The target was the ATP-dependent Clp protease ATP-binding subunit ClpA from Hyphomicrobiales.

Target sequence: MTKFRNAQTIKTLCERAEAHALRDQQQEPGAEHFLLAALELEDDTARLAFSRAGAIPDGLHSAIEQQYSEALSSLGLPIGVTDRPTVSVASPAPNGVFSASVSGQDVMQELAKTRARHSPLLGSHIVAIVASMPHGVAARALRSMGVDLDDLRLSAEAVSRERKRA

Starting minibinder: RRRRRRSEAVTILAYELYMAARRKARRNGDSGSEIVAKIALLVFIFFFFGDDDDDDIVLSILALLYYYVNN

Co-folded model of the target and the binder:
Amino acid sequence: MTKFRNAQTIKTLCERAEAHALRDQQQEPGAEHFLLAALELEDDTARLAFSRAGAIPDGLHSAIEQQYSEALSSLGLPIGVTDRPTVSVASPAPNGVFSASVSGQDVMQELAKTRARHSPLLGSHIVAIVASMPHGVAARALRSMGVDLDDLRLSAEAVSRERKRA
Amino acid sequence: RRRRRRSEAVTILAYELYMAARRKARRNGDSGSEIVAKIALLVFIFFFFGDDDDDDIVLSILALLYYYVNN
Repeated sequence: MTKFRNAQTIKTLCERAEAHALRDQQQEPGAEHFLLAALELEDDTARLAFSRAGAIPDGLHSAIEQQYSEALSSLGLPIGVTDRPTVSVASPAPNGVFSASVSGQDVMQELAKTRARHSPLLGSHIVAIVASMPHGVAARALRSMGVDLDDLRLSAEAVSRERKRA
Repeated sequence: RRRRRRSEAVTILAYELYMAARRKARRNGDSGSEIVAKIALLVFIFFFFGDDDDDDIVLSILALLYYYVNN
């Protein structure tokens, strides 16, 4: 029973993260997209973790877009003010050969490494993993919203522990 | 003995193959490519939650996915 529910959770995370990446003109989901996907999970634990850390989840996508825009501007590309529909899937991290897809891979690698602790797998587990990543688009977006990453991580870990007692 | 840590490595490989299959499905746009990508996702989920035991059938499917996404 729990294994089936966890499988459905992974399926939802992957599908929703891809949808968010495509909306952002990225070919592969990054940590920021898995964070957005976690906020959509029916268990509501990611949204609860944000609330406890004083963060409003509805502002996250706009904060992420701001980070893409600022990265493009720092490279001298004036298109950072307006959305570019199709072209620049690799532009936000020109030096990092795998930087966008690497952050999403890191989330999945950490999730797989700690899978025994995720029974059941919850959105707050994703929040804790992403909040533990000190660099990248997700970290910058969260900080721009006034979110303390350590506080968010601790809140997510607490929510996760409370739900295991159920 | 507990000398089999390949399960994590195979799980990450399955995730990478799922990502590659998704890219191919978006590029090709046909229902066959979408079905393969769904199979790749199920294989990834199997390795994510699987025990230490390796299923020869699932490993064979993983090898076929590897061939598919690279051709």

All structures and outcomes here were computed, and none was checked by experiment.

The first mutant carried I12M in the binder's first helix, where Ile12 rested against the target's Gln109. It was predicted to bind more tightly than the starting design and became the baseline. Met12 kept Gln109 and also reached the target's Gln105 and Met108, probably because its longer, flexible side chain could lie along more of that helix.

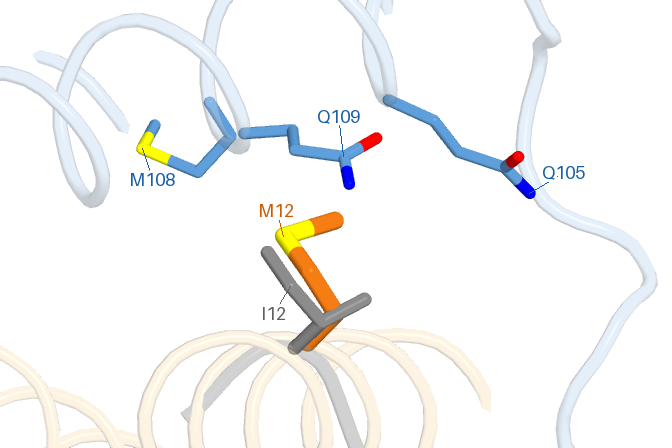
I12M with target Gln105, Met108 and Gln109, showing the old side chain in gray, the new one in orange and target residues in blue. Dashes in these pictures mark polar contacts in a single prediction; only those that persist from model to model count as bonds in the text.

M12H and E16A replaced that methionine and the nearby Glu16, which hydrogen-bonded to the target's Gln105. The pair scored below the baseline. His12 touched target Gln105 and hydrogen-bonded to Gln109 but missed Met108, while Ala16 had no stable partner. Either the lost nonpolar packing or the lost bond to Gln105 could have been responsible.

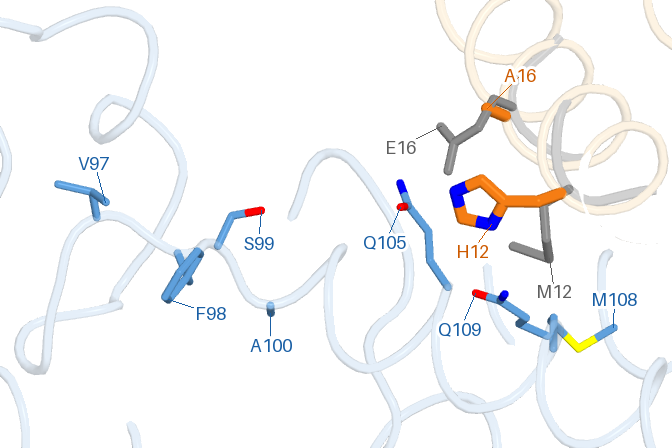
M12H and E16A with target Gln105, Met108 and Gln109.

E8F changed a first-helix glutamate lying against the target's Lys113, and D51L changed a loop aspartate with no lasting target contact. Together they were computed to be strongly unfavorable. Phe8 met target Gln109, Ala112 and Lys113, and Leu51 grazed Lys3, but the binder's Phe49 lost target Ile10. That loss may have outweighed the added packing.

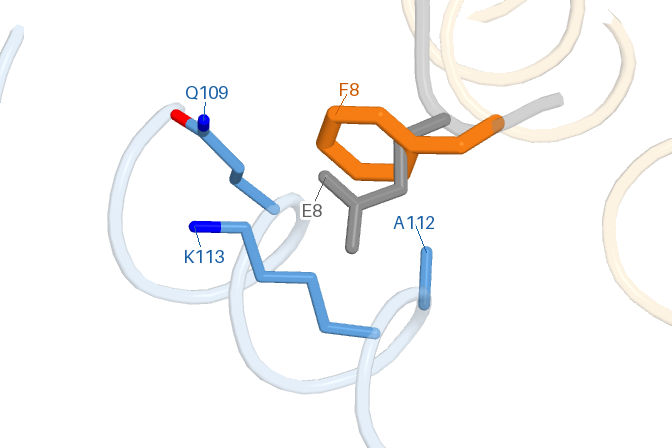
E8F with target Gln109, Ala112 and Lys113.

E16M came with R26Y, both in the first helix. Glu16 bonded to target Gln105, while Arg26 formed a salt bridge with target Glu18, leaned on Leu22 and hydrogen-bonded to the Gln27 backbone. This mutant was a far poorer predicted binder. It could not be placed reliably on the target, possibly because two polar anchors went at once.

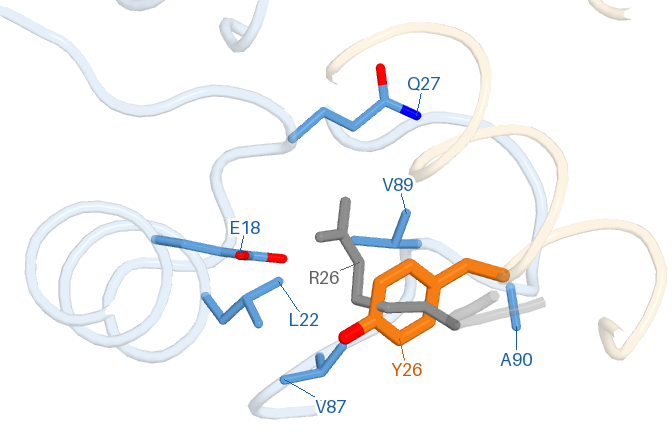
R26Y with target Glu18, Leu22 and Gln27.

E16D shortened the binder's link to target Gln105, and Y18F removed the hydroxyl from a first-helix tyrosine touching target Cys14. Predicted binding was about the same, and the baseline stayed. Asp16 and Phe18 kept those partners, suggesting that a carboxylate and an aromatic ring sufficed. Elsewhere, binder Phe48 gained target Met108 and binder Leu41 lost Cys14.

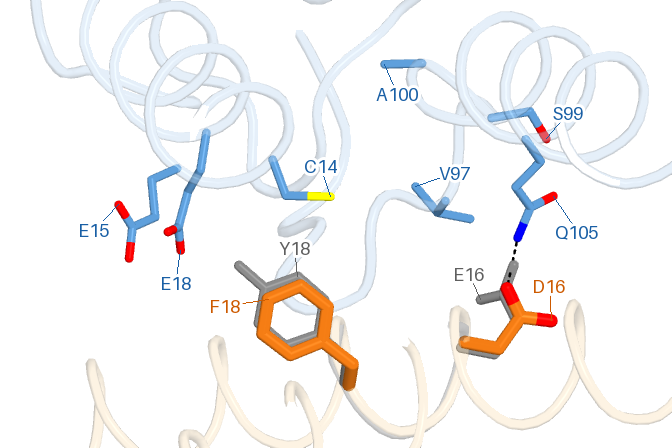
E16D and Y18F with target Cys14, Glu18 and Gln105.

R26Y was then made alone, replacing the arginine that engaged target Glu18, Leu22 and Gln27. It was predicted to weaken binding. Tyr26 still lay against Leu22 and Gln27, and the binder's Tyr18 gained a hydrogen bond to Glu18, but this apparently did not repay the lost salt bridge and backbone bond. The drop was smaller than with E16M included, implying that E16M had added to it.

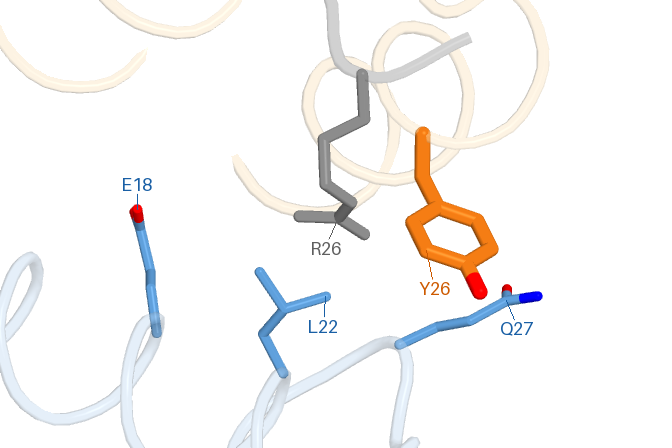
R26Y beside target Glu18, Leu22 and Gln27.

F48R and F49V altered the second helix. Phe48 sat among target Ile10, Leu111, Ala112 and Arg115, with a backbone hydrogen bond to the last, and Phe49 covered target Asn6, Ala7 and Ile10. The mutant scored below the baseline. The binder shifted, Arg48 ended up near the like-charged target Lys3, and Val49 made no stable contact. Lost hydrophobic burial and charge repulsion were both plausible causes.

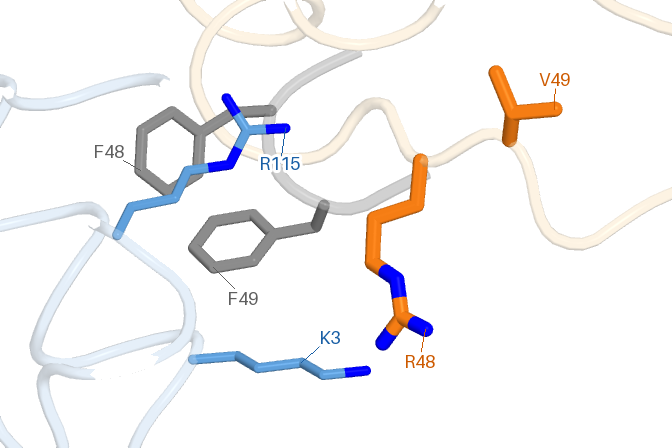
F48R and F49V with target Lys3 and Arg115, the old binder overlaid on the new pose.

E16D, at the contact with target Gln105, was next paired with R23S, which replaced a first-helix arginine salt-bridged to target Glu28. The result was predicted to bind much more weakly, and no dependable binding geometry emerged. Since Asp16 had been tolerated alongside Y18F, the missing salt bridge was the likelier cause, though R23S was not tested alone.

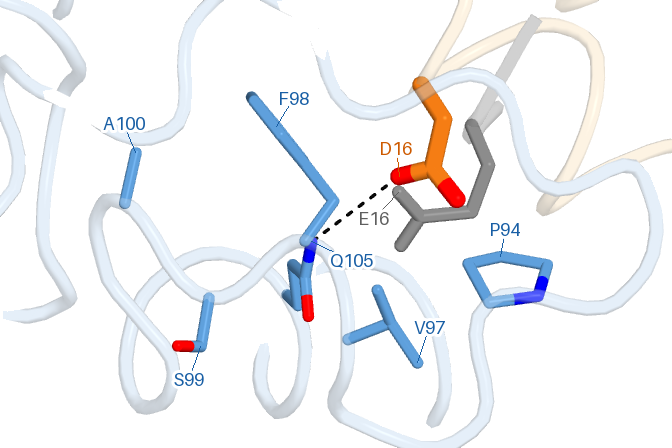
E16D with target Ser99, Ala100 and Gln105.

M12T put a short, polar side chain where methionine spanned target Gln105, Met108 and Gln109. The substitution was computed to be unfavorable. Thr12 only brushed Gln109, although the binder's Tyr15 picked up target Phe34. Like isoleucine and histidine, threonine missed Met108, which suggested that methionine's reach mattered.

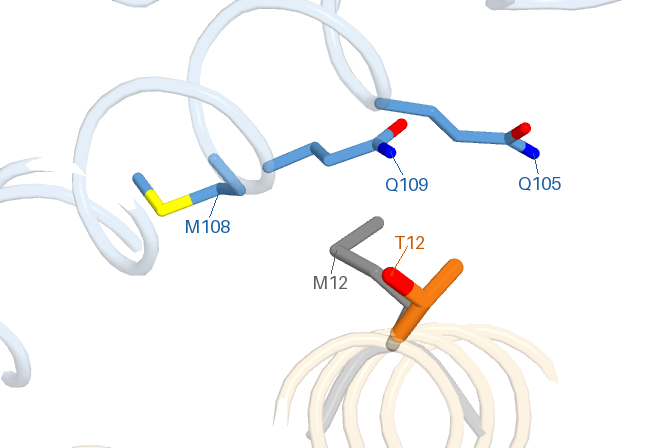
M12T with target Gln105, Met108 and Gln109.

Y15E and F49L each replaced an aromatic binder residue: Tyr15 against target Met108, and Phe49 against target Asn6, Ala7 and Ile10. This mutant scored far below the baseline. Its placement was too uncertain to read contacts from, but a charge beside Met108 and reduced coverage of Ile10 could each have been costly.

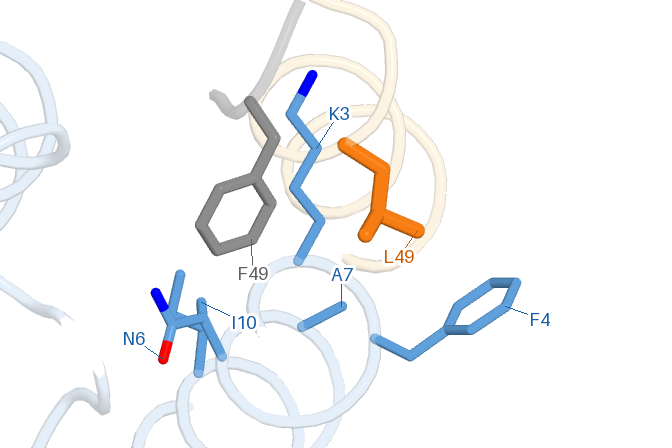
F49L with target Asn6, Ala7 and Ile10.

R22L replaced a first-helix arginine salt-bridged to target Glu18, while L41M changed a second-helix leucine touching target Cys14 and Glu15. The combination was predicted to weaken binding sharply and yielded no trustworthy pose. Removing a positive charge from beside an acidic patch was a reasonable explanation, but the two effects could not be separated.

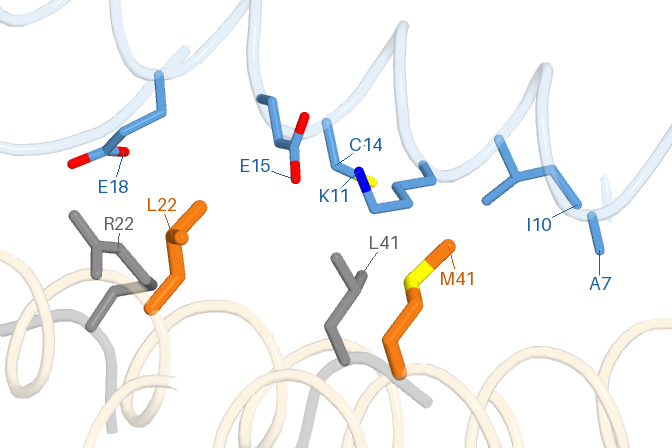
L41M and R22L with target Cys14, Glu15 and Glu18.

R23K exchanged one basic residue for another at the salt bridge to target Glu28. It scored level with the baseline and was not carried forward. Lys23 preserved the bridge and lay against Glu28, so the charge seemed to matter more than which side chain supplied it.

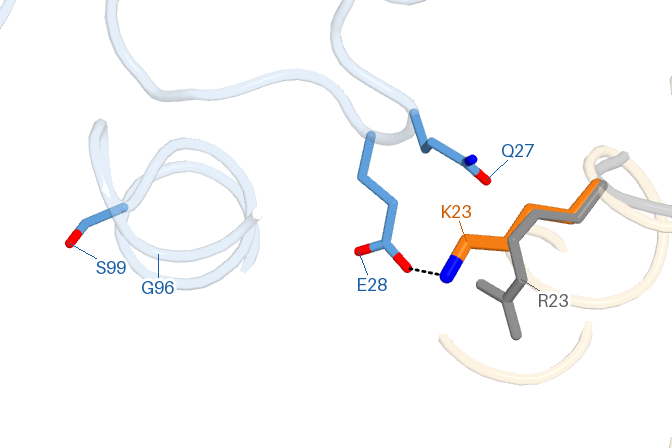
R23K with target Gln27 and Glu28.

R26F placed a nonpolar ring where arginine met target Glu18, Leu22 and the Gln27 backbone. It made a much poorer predicted binder, with no reliably modelled complex. As with tyrosine, losing the salt bridge probably hurt, though there were no contacts to explain why phenylalanine fared worse.

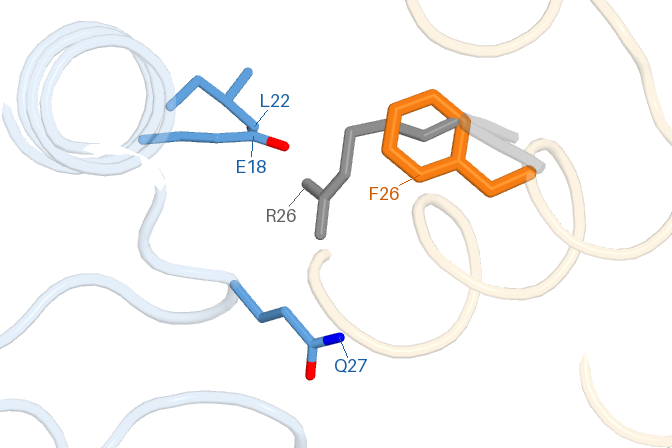
R26F with target Glu18, Leu22 and Gln27.

M12I restored the original residue in place of the methionine touching target Gln105, Met108 and Gln109, and Y66F changed a third-helix tyrosine with no persistent target contact. The pair was computed to be highly unfavorable. Ile12 reached only Gln109 and Phe66 stayed off the target, while binder Thr11 gained target Ala112 and binder Leu41 lost target Cys14. Undoing the first gain likely contributed, but the contacts did not explain so large a drop.

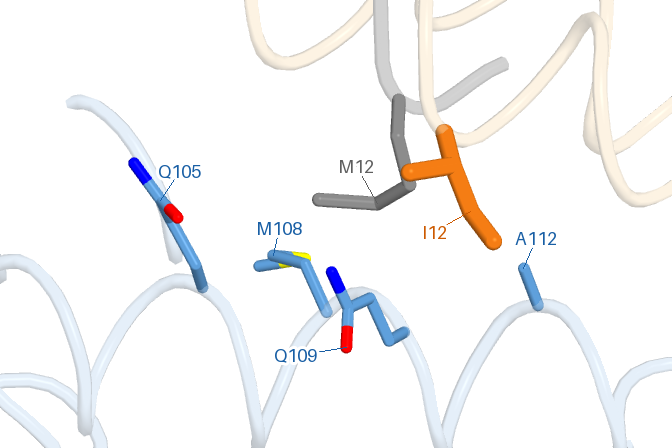
M12I with target Gln105, Met108 and Gln109.

T11I changed a first-helix threonine that just skimmed target Ala112, and L41F enlarged the leucine against target Cys14 and Glu15. This mutant was predicted to bind more tightly, and both substitutions joined Met12 in the baseline. Ile11 settled against target Ala112 and Arg115, and Phe41 against target Lys11. Binder Tyr15 gained target Cys14 and binder Arg22 added a salt bridge to target Glu15, while some contacts lapsed, including Arg26's bond to the target's Gln27 backbone. Extra nonpolar packing may have helped, but neither substitution could be credited alone.

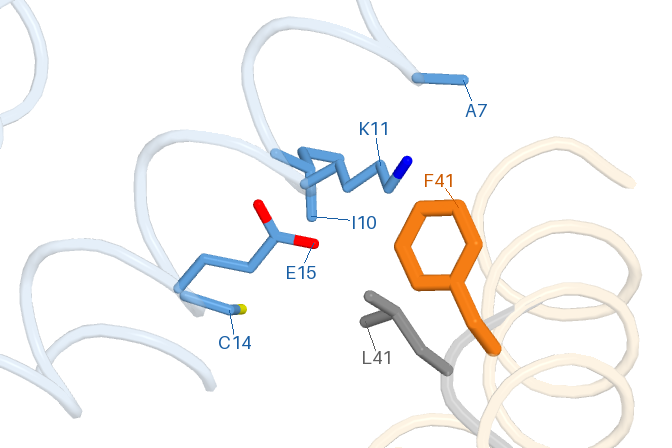
L41F with target Lys11, Cys14 and Glu15.

F48L shrank the residue nestled among target Ile10, Leu111, Ala112 and Arg115, and D55V changed a loop aspartate with no regular target partner. The mutant scored far below the new baseline. Leu48 lost Ala112 and the backbone hydrogen bond to Arg115. Binder Phe41 gained target Ile10 and Cys14, but the binder's Tyr15 and Tyr18 left Cys14, and its Arg22 lost the bridge to target Glu15. Leucine may have underfilled the site, although an effect of D55V could not be excluded.

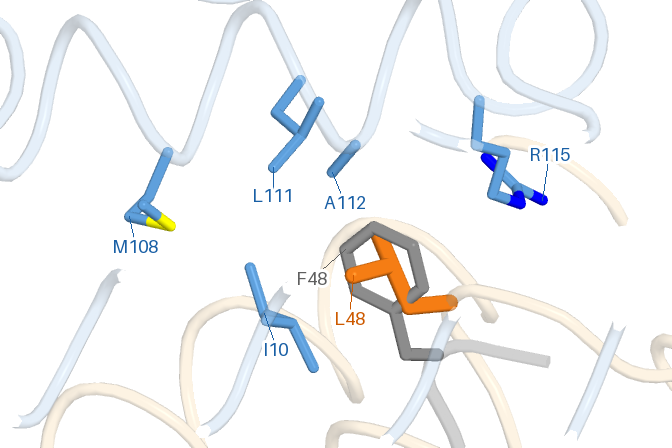
F48L with target Ile10, Leu111, Ala112 and Arg115.

The best design carried T11I, I12M and L41F, and was a far better predicted binder than the start, with a confidently modelled interface.

Final sequence: RRRRRRSEAVIMLAYELYMAARRKARRNGDSGSEIVAKIAFLVFIFFFFGDDDDDDIVLSILALLYYYVNN

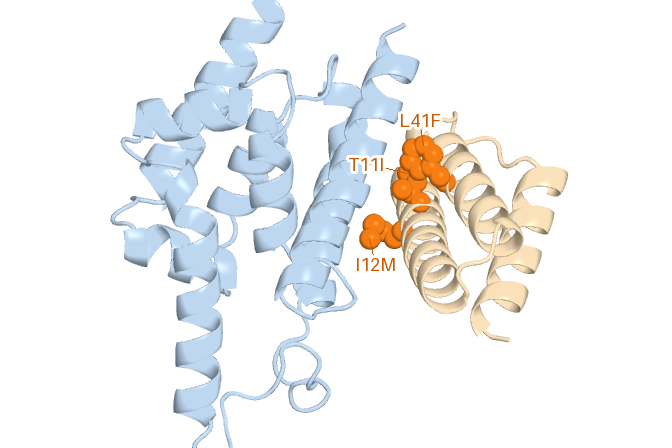
The final complex, with the target in pale blue, the binder in pale orange and side chains that differ from the start as orange spheres.

Overall, the predictions favored a hydrophobic face on the binder's first two helices, flanked by positive charge. Binder Phe44, Ile45, Phe48 and Phe49 surrounded target Ile10, and aromatic rings at binder positions 15 and 18 covered target Cys14. Methionine was the preferred residue at position 12, where it reached target Met108, and Ile11 and Phe41 were favored as a pair. Binder Arg22, Arg23 and Arg26 matched the acidic patch formed by target Glu15, Glu18 and Glu28, with lysine acceptable at 23, while either glutamate or aspartate at 16 could hydrogen-bond to target Gln105. The predictions disfavored aromatic rings at 26 and threonine at 12. On evidence from paired substitutions only, they also argued against removing the charge at 16, 22 or 23, or giving up the rings at 15, 48 and 49.